# Substitutions in an antibody Fv against a DNA repair methyltransferase

The target is methylated-DNA--protein-cysteine methyltransferase, which repairs DNA by transferring an alkyl group from guanine to one of its own cysteines.

Target sequence: MAKELGYTMMDSPIGPLLLASTEEGLCYIQFANEQDGLAPLVRWCKKTFVGITPTRNDAINEPAKIQLEEYFAGKRKTFDVPTVLYGTPFQKSVWNELSNIPYGETRSYKDIALAIGAAKAVRAIGGANNRNPIPVIIPCHRVIGSNGALVGYGGGLSIKEYLLSLEEGPLFAHASS

The binder is an antibody Fv, numbered sequentially along each chain.

Starting design: VH: QVQLQESGPGLVAPSQSLSITCTVSGFSLTSSIDNWVRQPPGKGLEWLGMIFRYGTTHYNSALKSRLSISKDNSKSQVFLKMNSLHTDDTARYYCAREGKGPKQYWGQGTTLTVSS VL: DIVLTQSPASLSASVGETVTITCRASGNVFSLLAWYQQKQGKSPQLLVYSASNLADGVPSRFSGSGSGTQYSLKINSLQPEDFGSYYCQHYTYGHSTFGGGTKLEIK

Co-folded model of the target and the binder:
């Protein structure tokens, strides 16, 4: 039987988010409302799966939605929802290394290239970073230029800077537990 | 010790432009969010805009066409520029900074009077 | 832009009383809401951030609560130094606005 992919919508301080999961875990987040997000989701499904059409399923995405709400409220620093990455071996190596960047810290694209043993592939790192299928949870926003400049982000630089500021500013800081 | 100090012209004629400088000591601008807030005499606080850590700016939508916020990291300075001044722009102008961690810093404010 | 409506606009209370100030947002601010105290002739000072977290050095008689579009600041056992003006502020969507303020007078 083909895998089923369920999506849901949630509101956030950075606008509406579309989340999509299979029973194996969360695999897709997009910065979009439902009207604008469905066509890209369908295209992504056609590239990623054989014979899967996404359907609305709020329940399968509820754990991820709750943790994202806690993150945006400044009450969560790490995520523990199951995720599944679909992509090339190179892309997965980049995305897995992004997940090692702690909350409130940043790394350069060169740092990521060195960490995965691909020191000459800095531009390809940027491409993989921009194609992160699970932004926010896999923290592609935490990668910046070697000079500290913000460079490229799939959701736009305003969202990238918002997420970085959320993790470091006192108005966005949350109490330790 | 972090300190913020606003400096500006004090008195400006209508239709002219304002430039206020916030000078920050003891703290790097690349790790902070800086806000501009004003308060007309006897009235409440009005948010003017902000410059994010990496340089992205956002403005009060009612004032956006007249405002510009920038910073100079080498001088530890944040700038507010406002064009086409009105007498209604008479207020105390504050800069405020959010640094790393749960700390927020405010300057003492500087008064701008707009009159002929 | 999100509009914050504070109530009451002013109130008088005696030392030892408990007061509550409310802040209503025209849209969801996701608990990204701060409270400030401003004494006459002074700069504002942060009391509460993220709806319910006390800023450093703020007495425990202050508390913030709320979610979504409705928030409150509660001051238990008022002290003489608590009189002044109080403002809420949201900081969602990369934007900010202040509420209209609440003037608290001690009888």
């Amino acid at each position: 039987m083909a895998k089923e992919l369920g999506y849901t919508m949630m509101d956030s301080p950075i606008g509406p988010l579309l989340l999509a999961s299979t029973e194996e875990g969360l695999c897709y987040i997009q910065f979009a409302n439902e009207q604008d997000g469905l066509a890209p989701l369908v295209r992504w499904c056609k590239k990623t799966f054989v014979g899967i059409t996404p359907t609305r399923n709020d329940a399968i995405n509820e754990p991820a939605k709750i943790q994202l709400e806690e993150y945006f409220a400044g009450k969560r620093k790490t995520f523990d929802v199951p995720t599944v990455l679909y992509g090339t071996p190179f892309q997965k190596s980049v995305w897995n290394e992004l997940s090692n960047i702690p909350y409130g810290e940043t790394r350069s694209y060169k740092d990521i290239a060195l960490a995965i043993g691909a020191a000459k592939a800095v531009r390809a790192i940027g491409g993989a970073n921009n194609r992160n299928p699970i932004p926010v949870i896999i923290p592609c926003h935490r990668v910046i230029g070697s000079n500290g400049a913000l460079v490229g982000y799939g959701g736009g630089l305003s969202i990238k800077e918002y997420l970085l500021s959320l993790e470091e500013g006192p108005l966005f800081a949350h109490a330790s537990s | 010790q972090v300190q913020l100090q606003e400096s500006g012209p004090g008195l400006v004629a209508p239709s002219q432009s304002l430039s206020i400088t916030c000078t920050v000591s003891g703290f790097s601008l690349t790790s902070s969010i800086d806000n501009w807030v004003r308060q007309p005499p006897g009235k409440g606080l009005e948010w003017l805009g902000m410059i994010f850590r990496y340089g992205t700016t956002h403005y009060n939508s009612a004032l956006k066409s007249r405002l510009s916020i920038s910073k100079d990291n080498s001088k530890s300075q944040v700038f507010l520029k406002m064009n086409s001044l009105h007498t209604d722009d008479t207020a105390r102008y504050y800069c405020a900074r959010e640094g790393k961690g749960p700390k927020q810093y405010w300057g003492q404010g500087t008064t701008l009077t707009v009159s002929s | 832009d999100i509009v914050l409506t504070q109530s009451p606009a002013s109130l008088s209370a005696s030392v030892g009383e408990t007061v509550t100030i409310t802040c209503r947002a025209s849209g969801n601010v996701f608990s990204l809401l701060a409270w400030y105290q401003q004494k006459q002739g002074k700069s504002p000072q942060l009391l509460v951030y993220s709806a319910s977290n006390l800023a450093d050095g703020v007495p425990s008689r202050f508390s913030g609560s709320g979610s979504g579009t409705q928030y409150s600041l509660k001051i238990n056992s008022l002290q003489p130094e608590d009189f002044g003006s109080y403002y809420c502020q949201h900081y969602t969507y990369g934007h900010s606005t202040f509420g209209g303020g609440t003037k608290l007078e001690i009888k």

The site on the target comprises a helix running through Leu157 to Glu168, the largely nonpolar tail that follows it, and a separate segment from Asp11 to Ile14.

Every structure here, and every verdict on whether binding rises, falls or holds, is computed rather than measured. Each mutant is built on and compared with the best design so far, called the parent.

## Light F30Y

Problem: What does adding a hydroxyl to this CDR-L1 ring do?

Solution: Light F30Y scores below the parent and is dropped. Neither design can be placed reliably on the target, so contacts cannot explain the difference.

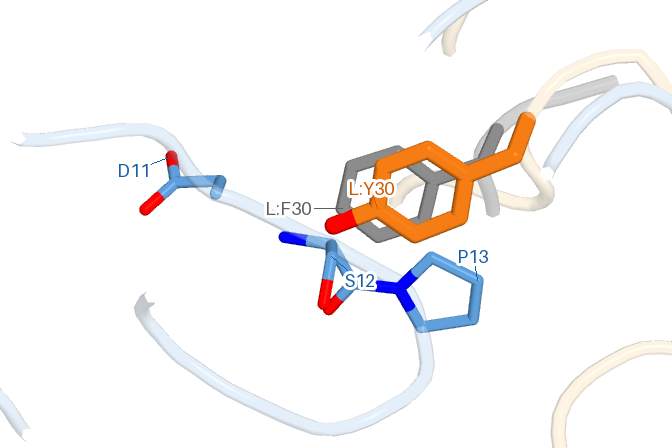
Light F30Y with target Asp11, Ser12 and Pro13; close-ups show the old side chain in gray, the new in orange and target residues in blue. Each close-up shows one of several predicted models, with close polar atoms joined by dashes; the text follows the consensus of the predictions, so the two can differ.

## Light Y93F

Problem: What does removing a hydroxyl from this CDR-L3 ring do?

Solution: Light Y93F is expected to enhance affinity, and the mutant becomes the parent. The model now has a credible pose, with light Phe93 against target Ile14, Ser158 and Tyr162. This largely nonpolar patch may prefer a ring with no hydroxyl to bury, though the uncertain starting pose prevents a direct comparison.

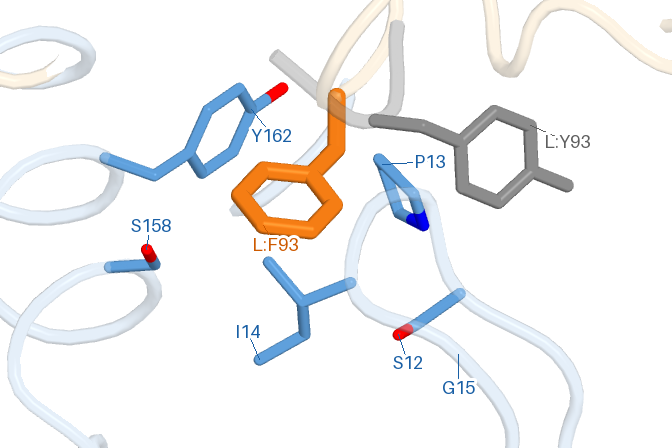
Light Y93F with target Pro13, Ile14, Ser158 and Tyr162.

## Heavy Y54R

Problem: How does a flexible, positive side chain compare with tyrosine in CDR-H2?

Solution: The heavy Y54R mutant is expected to be a much stronger binder and is kept. Like tyrosine, arginine lies against target Leu150, Glu161 and Leu164, with its backbone hydrogen-bonded to Glu161. It also forms a salt bridge with target Glu168. Adding a charge pair while preserving the packing probably explains the gain. Elsewhere, heavy Thr56 meets target Glu161, and light Tyr91 leaves target Leu171.

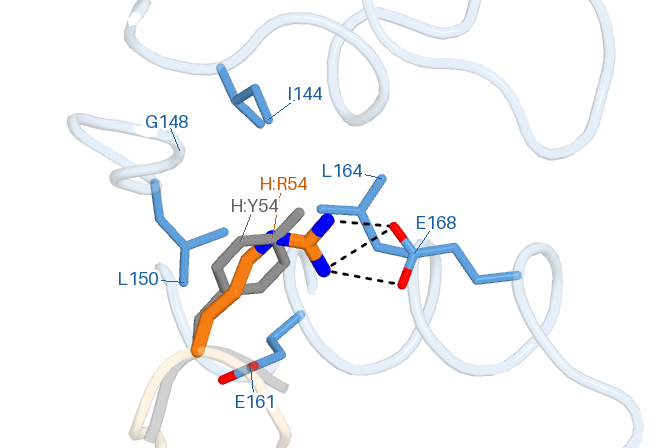
Heavy Y54R with target Leu150, Glu161, Leu164 and Glu168.

## Heavy G99E

Problem: What happens when a CDR-H3 glycine gains an acidic side chain?

Solution: Heavy G99E scores above the parent and is carried forward. Glycine makes no lasting contact, and glutamate only grazes target Pro170. However, heavy Ser31 gains a hydrogen bond to target Glu168, and heavy Lys100 settles against target Gly169. The benefit may be indirect, perhaps through a less flexible loop.

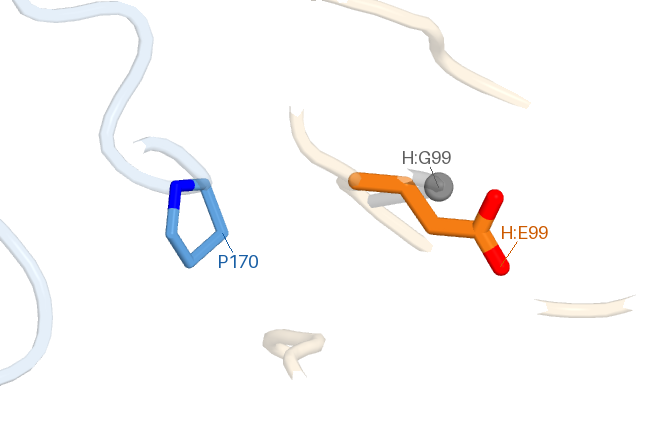
Heavy G99E with target Pro170.

## Heavy H58E + E98N + K100R + light Y91L

Problem: How do these substitutions across CDR-H2, CDR-H3 and CDR-L3 fare together?

Solution: The combination is a poorer predicted binder, so the parent stays. Heavy Glu58 hydrogen-bonds to target Ser158, which histidine only brushes. Heavy Arg100 contacts target Glu168 and bonds to its backbone, replacing lysine's contact with Gly169. Heavy Asn98 loses glutamate's packing against target Phe172 and just reaches Leu171, while light Leu91 keeps target Phe172 and adds Leu171.

At target Glu161, heavy Arg54 gains a salt bridge, but heavy Arg53 loses its backbone hydrogen bond. No single substitution can be blamed.

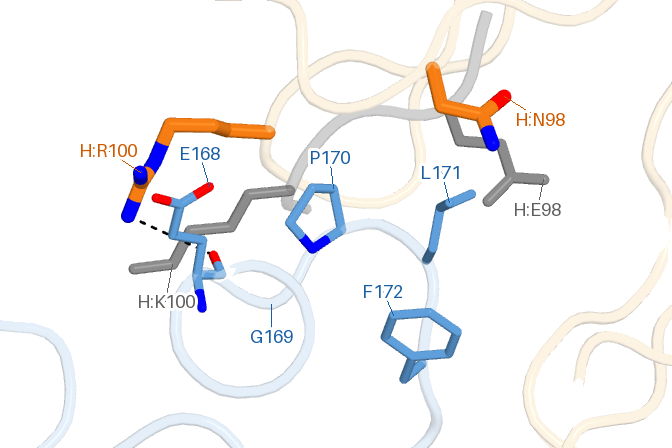
Heavy K100R + E98N with target Glu168 through Phe172.

## Light T92K

Problem: What follows when a CDR-L3 threonine becomes a longer, charged lysine?

Solution: Light T92K is expected to reduce affinity and is set aside. Threonine lightly touches target Pro13, whereas lysine finds no stable partner. The Fv also adopts a different pose, so the cause may extend beyond this side chain.

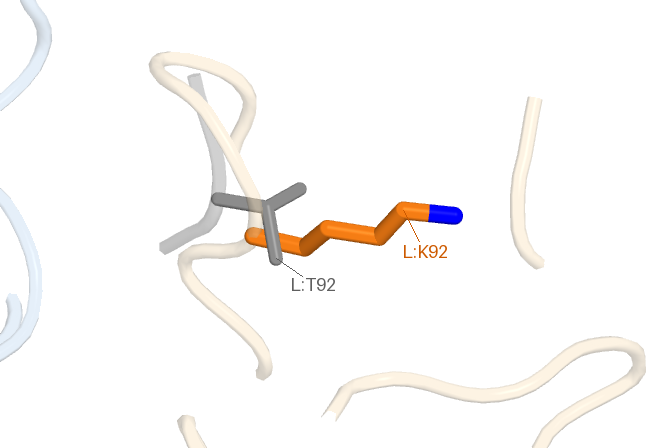
Light T92K, with the old binder overlaid on the new pose and no target residue near enough to draw.

## Heavy R53Q + light A55V + Y91L + T92K

Problem: What comes of changing CDR-H2, CDR-L2 and CDR-L3 at once?

Solution: This mutant is a better predicted binder, and all four substitutions are kept. Heavy Gln53 gives up arginine's salt bridge to target Glu168 but retains the backbone hydrogen bond to Glu161. Light position 55 stays out of contact. Light Leu91 rests on target Leu171, where tyrosine rests on Phe172, and light Lys92 now lies against target Pro13.

New packing also joins heavy Ser31 to target Pro170, heavy Thr56 to target Leu157, and light Leu32 to target Ala173. Credit belongs to the group: a substitution that scores poorly alone, as light T92K does, can be part of a favorable set.

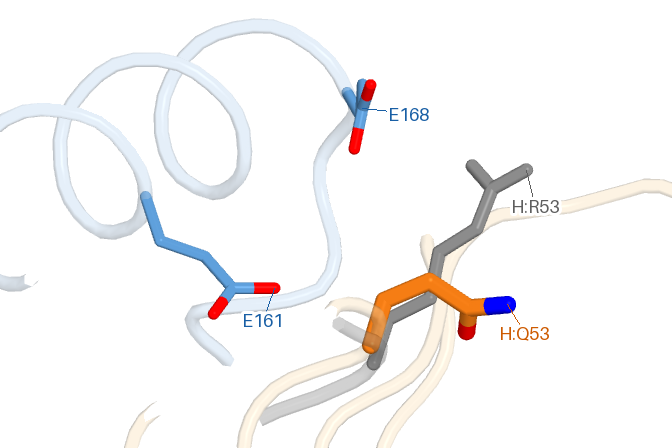
Heavy R53Q with target Glu161 and Glu168.

## Light K92R

Problem: Does it matter which positive side chain occupies this CDR-L3 position?

Solution: Light K92R scores about level with the parent, so lysine stays. Arginine keeps the contact with target Pro13, adding a salt bridge to Asp11 and a hydrogen bond to the Ser12 backbone. The cost of taking these polar groups out of water may cancel the benefit.

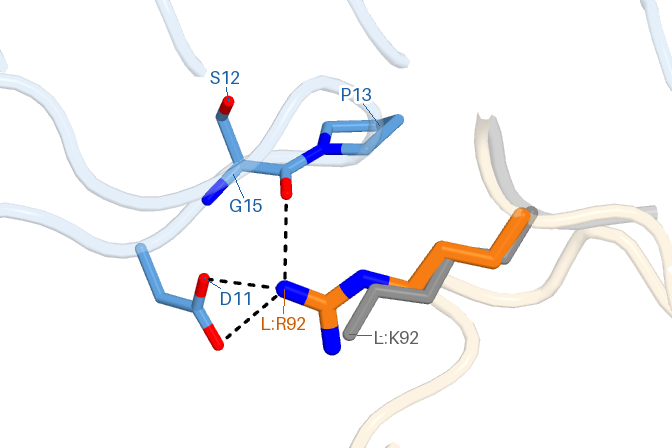
Light K92R with target Asp11, Ser12 and Pro13.

## Heavy E98N

Problem: How does a shorter, neutral residue at this CDR-H3 position fare on its own?

Solution: Heavy E98N is expected to enhance affinity and joins the parent. Both residues sit against target Pro170 and Phe172, but the hydrogen bond moves from the Phe172 backbone to that of Pro170.

Heavy Gln104 and light Leu46 now meet target Phe172, and light Asn53 bonds to the backbone of target His174. Light Ala34 loses target Phe172, and heavy Phe52 loses target Tyr162. The tail may fit better overall, although the earlier combination containing E98N shows that other changes can override the benefit.

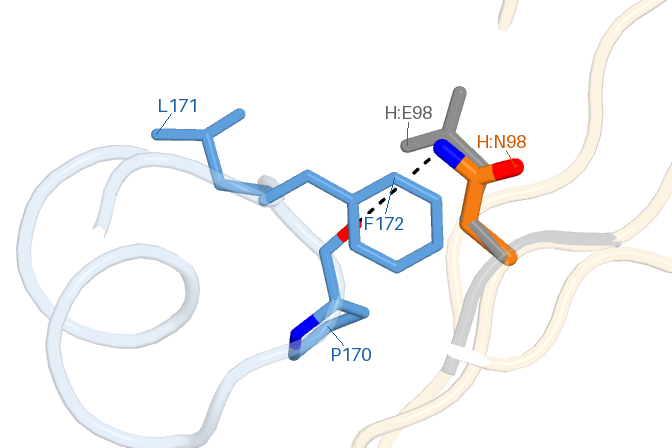
Heavy E98N with target Pro170, Leu171 and Phe172.

## Light S96W

Problem: What does a bulky ring do in place of a small CDR-L3 serine?

Solution: Light S96W leaves predicted affinity about the same and is not kept. Unlike serine, tryptophan reaches target Leu171, but light Ser50 loses its hydrogen bond to the backbone of target His174. These changes may offset each other.

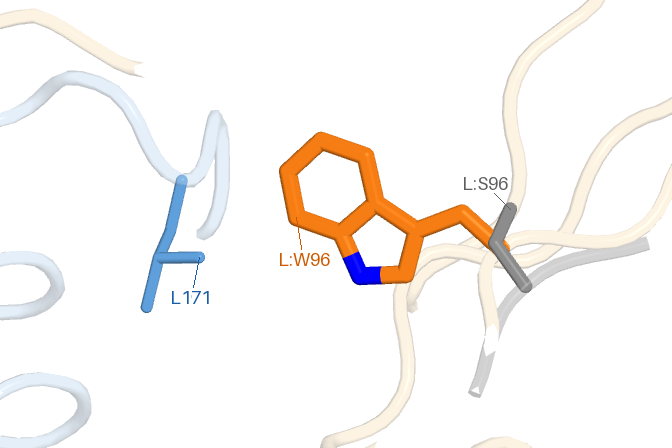
Light S96W with target Leu171.

## Heavy L29R

Problem: What is the effect of replacing a CDR-H1 leucine with a charged residue?

Solution: Heavy L29R roughly ties with the parent, which stays. Neither side chain engages the target consistently, which probably explains the result.

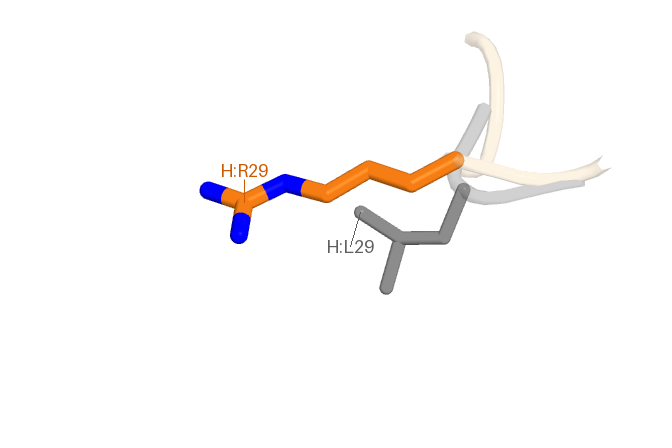
Heavy L29R, with no target residue near enough to draw.

## Heavy Q104N

Problem: What happens when this CDR-H3 amide is shortened by one carbon?

Solution: Heavy Q104N is expected to preserve affinity, and glutamine remains. Either amide lies against target Phe172. Heavy Asn98 loses its hydrogen bond to the backbone of target Pro170, with no evident net cost.

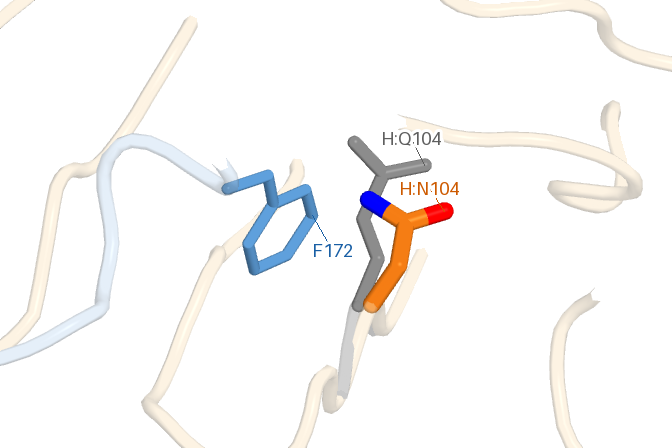
Heavy Q104N with target Phe172.

## Light L32M

Problem: How does unbranched methionine compare with leucine in CDR-L1?

Solution: Light L32M gives a comparable predicted binder and is not adopted. Methionine keeps target Ala173 but loses Pro13, and the bond from light Ser50 to target His174 disappears. Neither contact seems essential here.

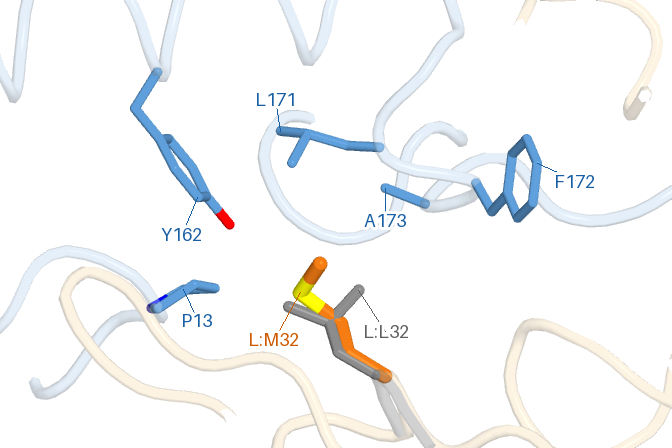
Light L32M with target Pro13, Leu171 and Ala173.

## Light L32W

Problem: How does a large aromatic residue fare at the same position?

Solution: Light L32W scores about the same as the parent, so leucine stays. Tryptophan keeps target Ala173 and trades Pro13 for Leu166 and Leu171. Heavy Phe52 regains target Tyr162, while light Ser50 and Asn53 lose their bonds to the backbone of target His174. The position appears to tolerate hydrophobic side chains of quite different shapes.

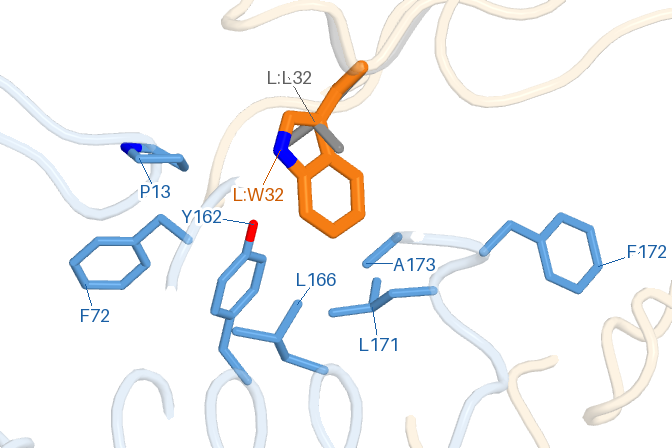
Light L32W with target Pro13, Leu166, Leu171 and Ala173.

## Light Y49V

Problem: What happens when a framework tyrosine shrinks to valine?

Solution: Light Y49V makes little difference to predicted binding, and the parent is retained. Valine still contacts target Phe172, suggesting that this interaction does not need a second aromatic ring.

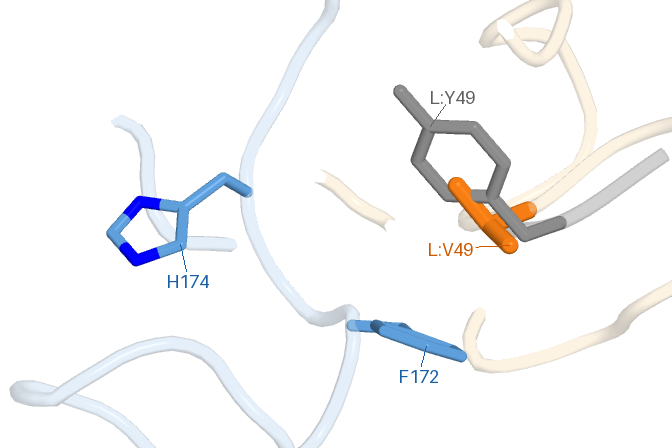
Light Y49V with target Phe172 and His174.

## Heavy H58Q + Q104N + light H95P

Problem: What results from replacing histidines in CDR-H2 and CDR-L3 while shortening the CDR-H3 amide?

Solution: This mutant is expected to be a stronger binder and becomes the parent. Local contacts hardly change: heavy position 58 still skims target Ser158, heavy 104 still meets target Phe172, and light 95 still has no regular partner.

The gains are at target Tyr162, which regains heavy Phe52 and forms hydrogen bonds with the backbones of light Leu91 and Phe93. Proline may shape CDR-L3 to suit these bonds. However, only Q104N has been tried alone, with a neutral result, so the credit cannot be assigned.

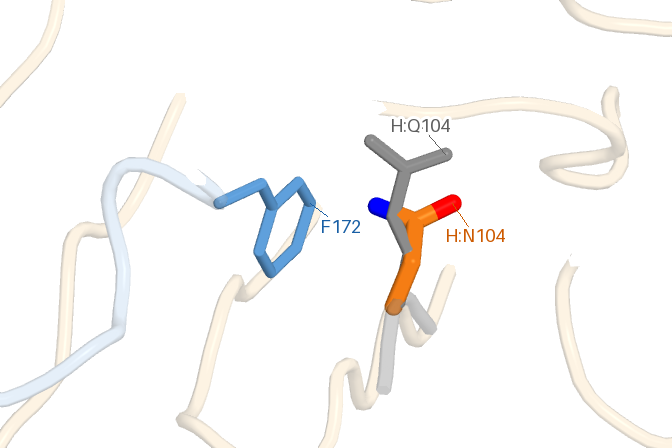
Heavy Q104N with target Phe172.

## The resulting design

The last mutant is the best overall, a far better predicted binder than the start, with a confidently modelled interface. It carries heavy R53Q + Y54R + H58Q + E98N + G99E + Q104N and light A55V + Y91L + T92K + Y93F + H95P.

Final design: VH: QVQLQESGPGLVAPSQSLSITCTVSGFSLTSSIDNWVRQPPGKGLEWLGMIFQRGTTQYNSALKSRLSISKDNSKSQVFLKMNSLHTDDTARYYCARNEKGPKNYWGQGTTLTVSS VL: DIVLTQSPASLSASVGETVTITCRASGNVFSLLAWYQQKQGKSPQLLVYSASNLVDGVPSRFSGSGSGTQYSLKINSLQPEDFGSYYCQHLKFGPSTFGGGTKLEIK

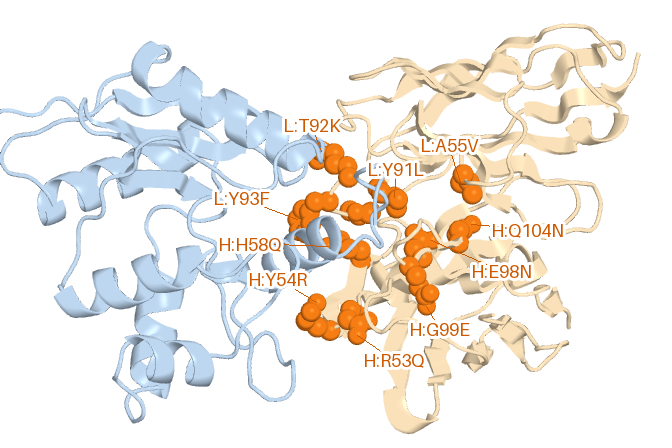
The whole final complex, with the target in pale blue, the binder in pale orange and side chains that differ from the start as orange spheres.

## What this target wants from a binder

Along the helix, the predictions favor arginine at heavy 54, long enough to cover target Leu150 and Leu164 while pairing with Glu168. Around it, the backbones of heavy Gln53, Arg54 and Thr56 hold target Glu161. Between target Ile14 and Tyr162, they favor phenylalanine over tyrosine at light 93, with the CDR-L3 backbone bonded to Tyr162.

At the tail, they favor neutral asparagine over glutamate at heavy 98, and glutamate over glycine at heavy 99, probably for indirect reasons. Heavy Ile33 and light Leu91 provide nonpolar surface for target Leu171. Heavy Asn98, Pro102 and Asn104 join light Leu46 and Tyr49 around target Phe172.

The predictions give no reward for extra bulk at light 32 or 96, or for a salt bridge from light 92 to target Asp11. In the backgrounds tried, they argue against light F30Y, light T92K alone, and heavy H58E + E98N + K100R + light Y91L. Because new contacts do not reliably raise predicted affinity, each substitution is best judged together with what it changes across the interface.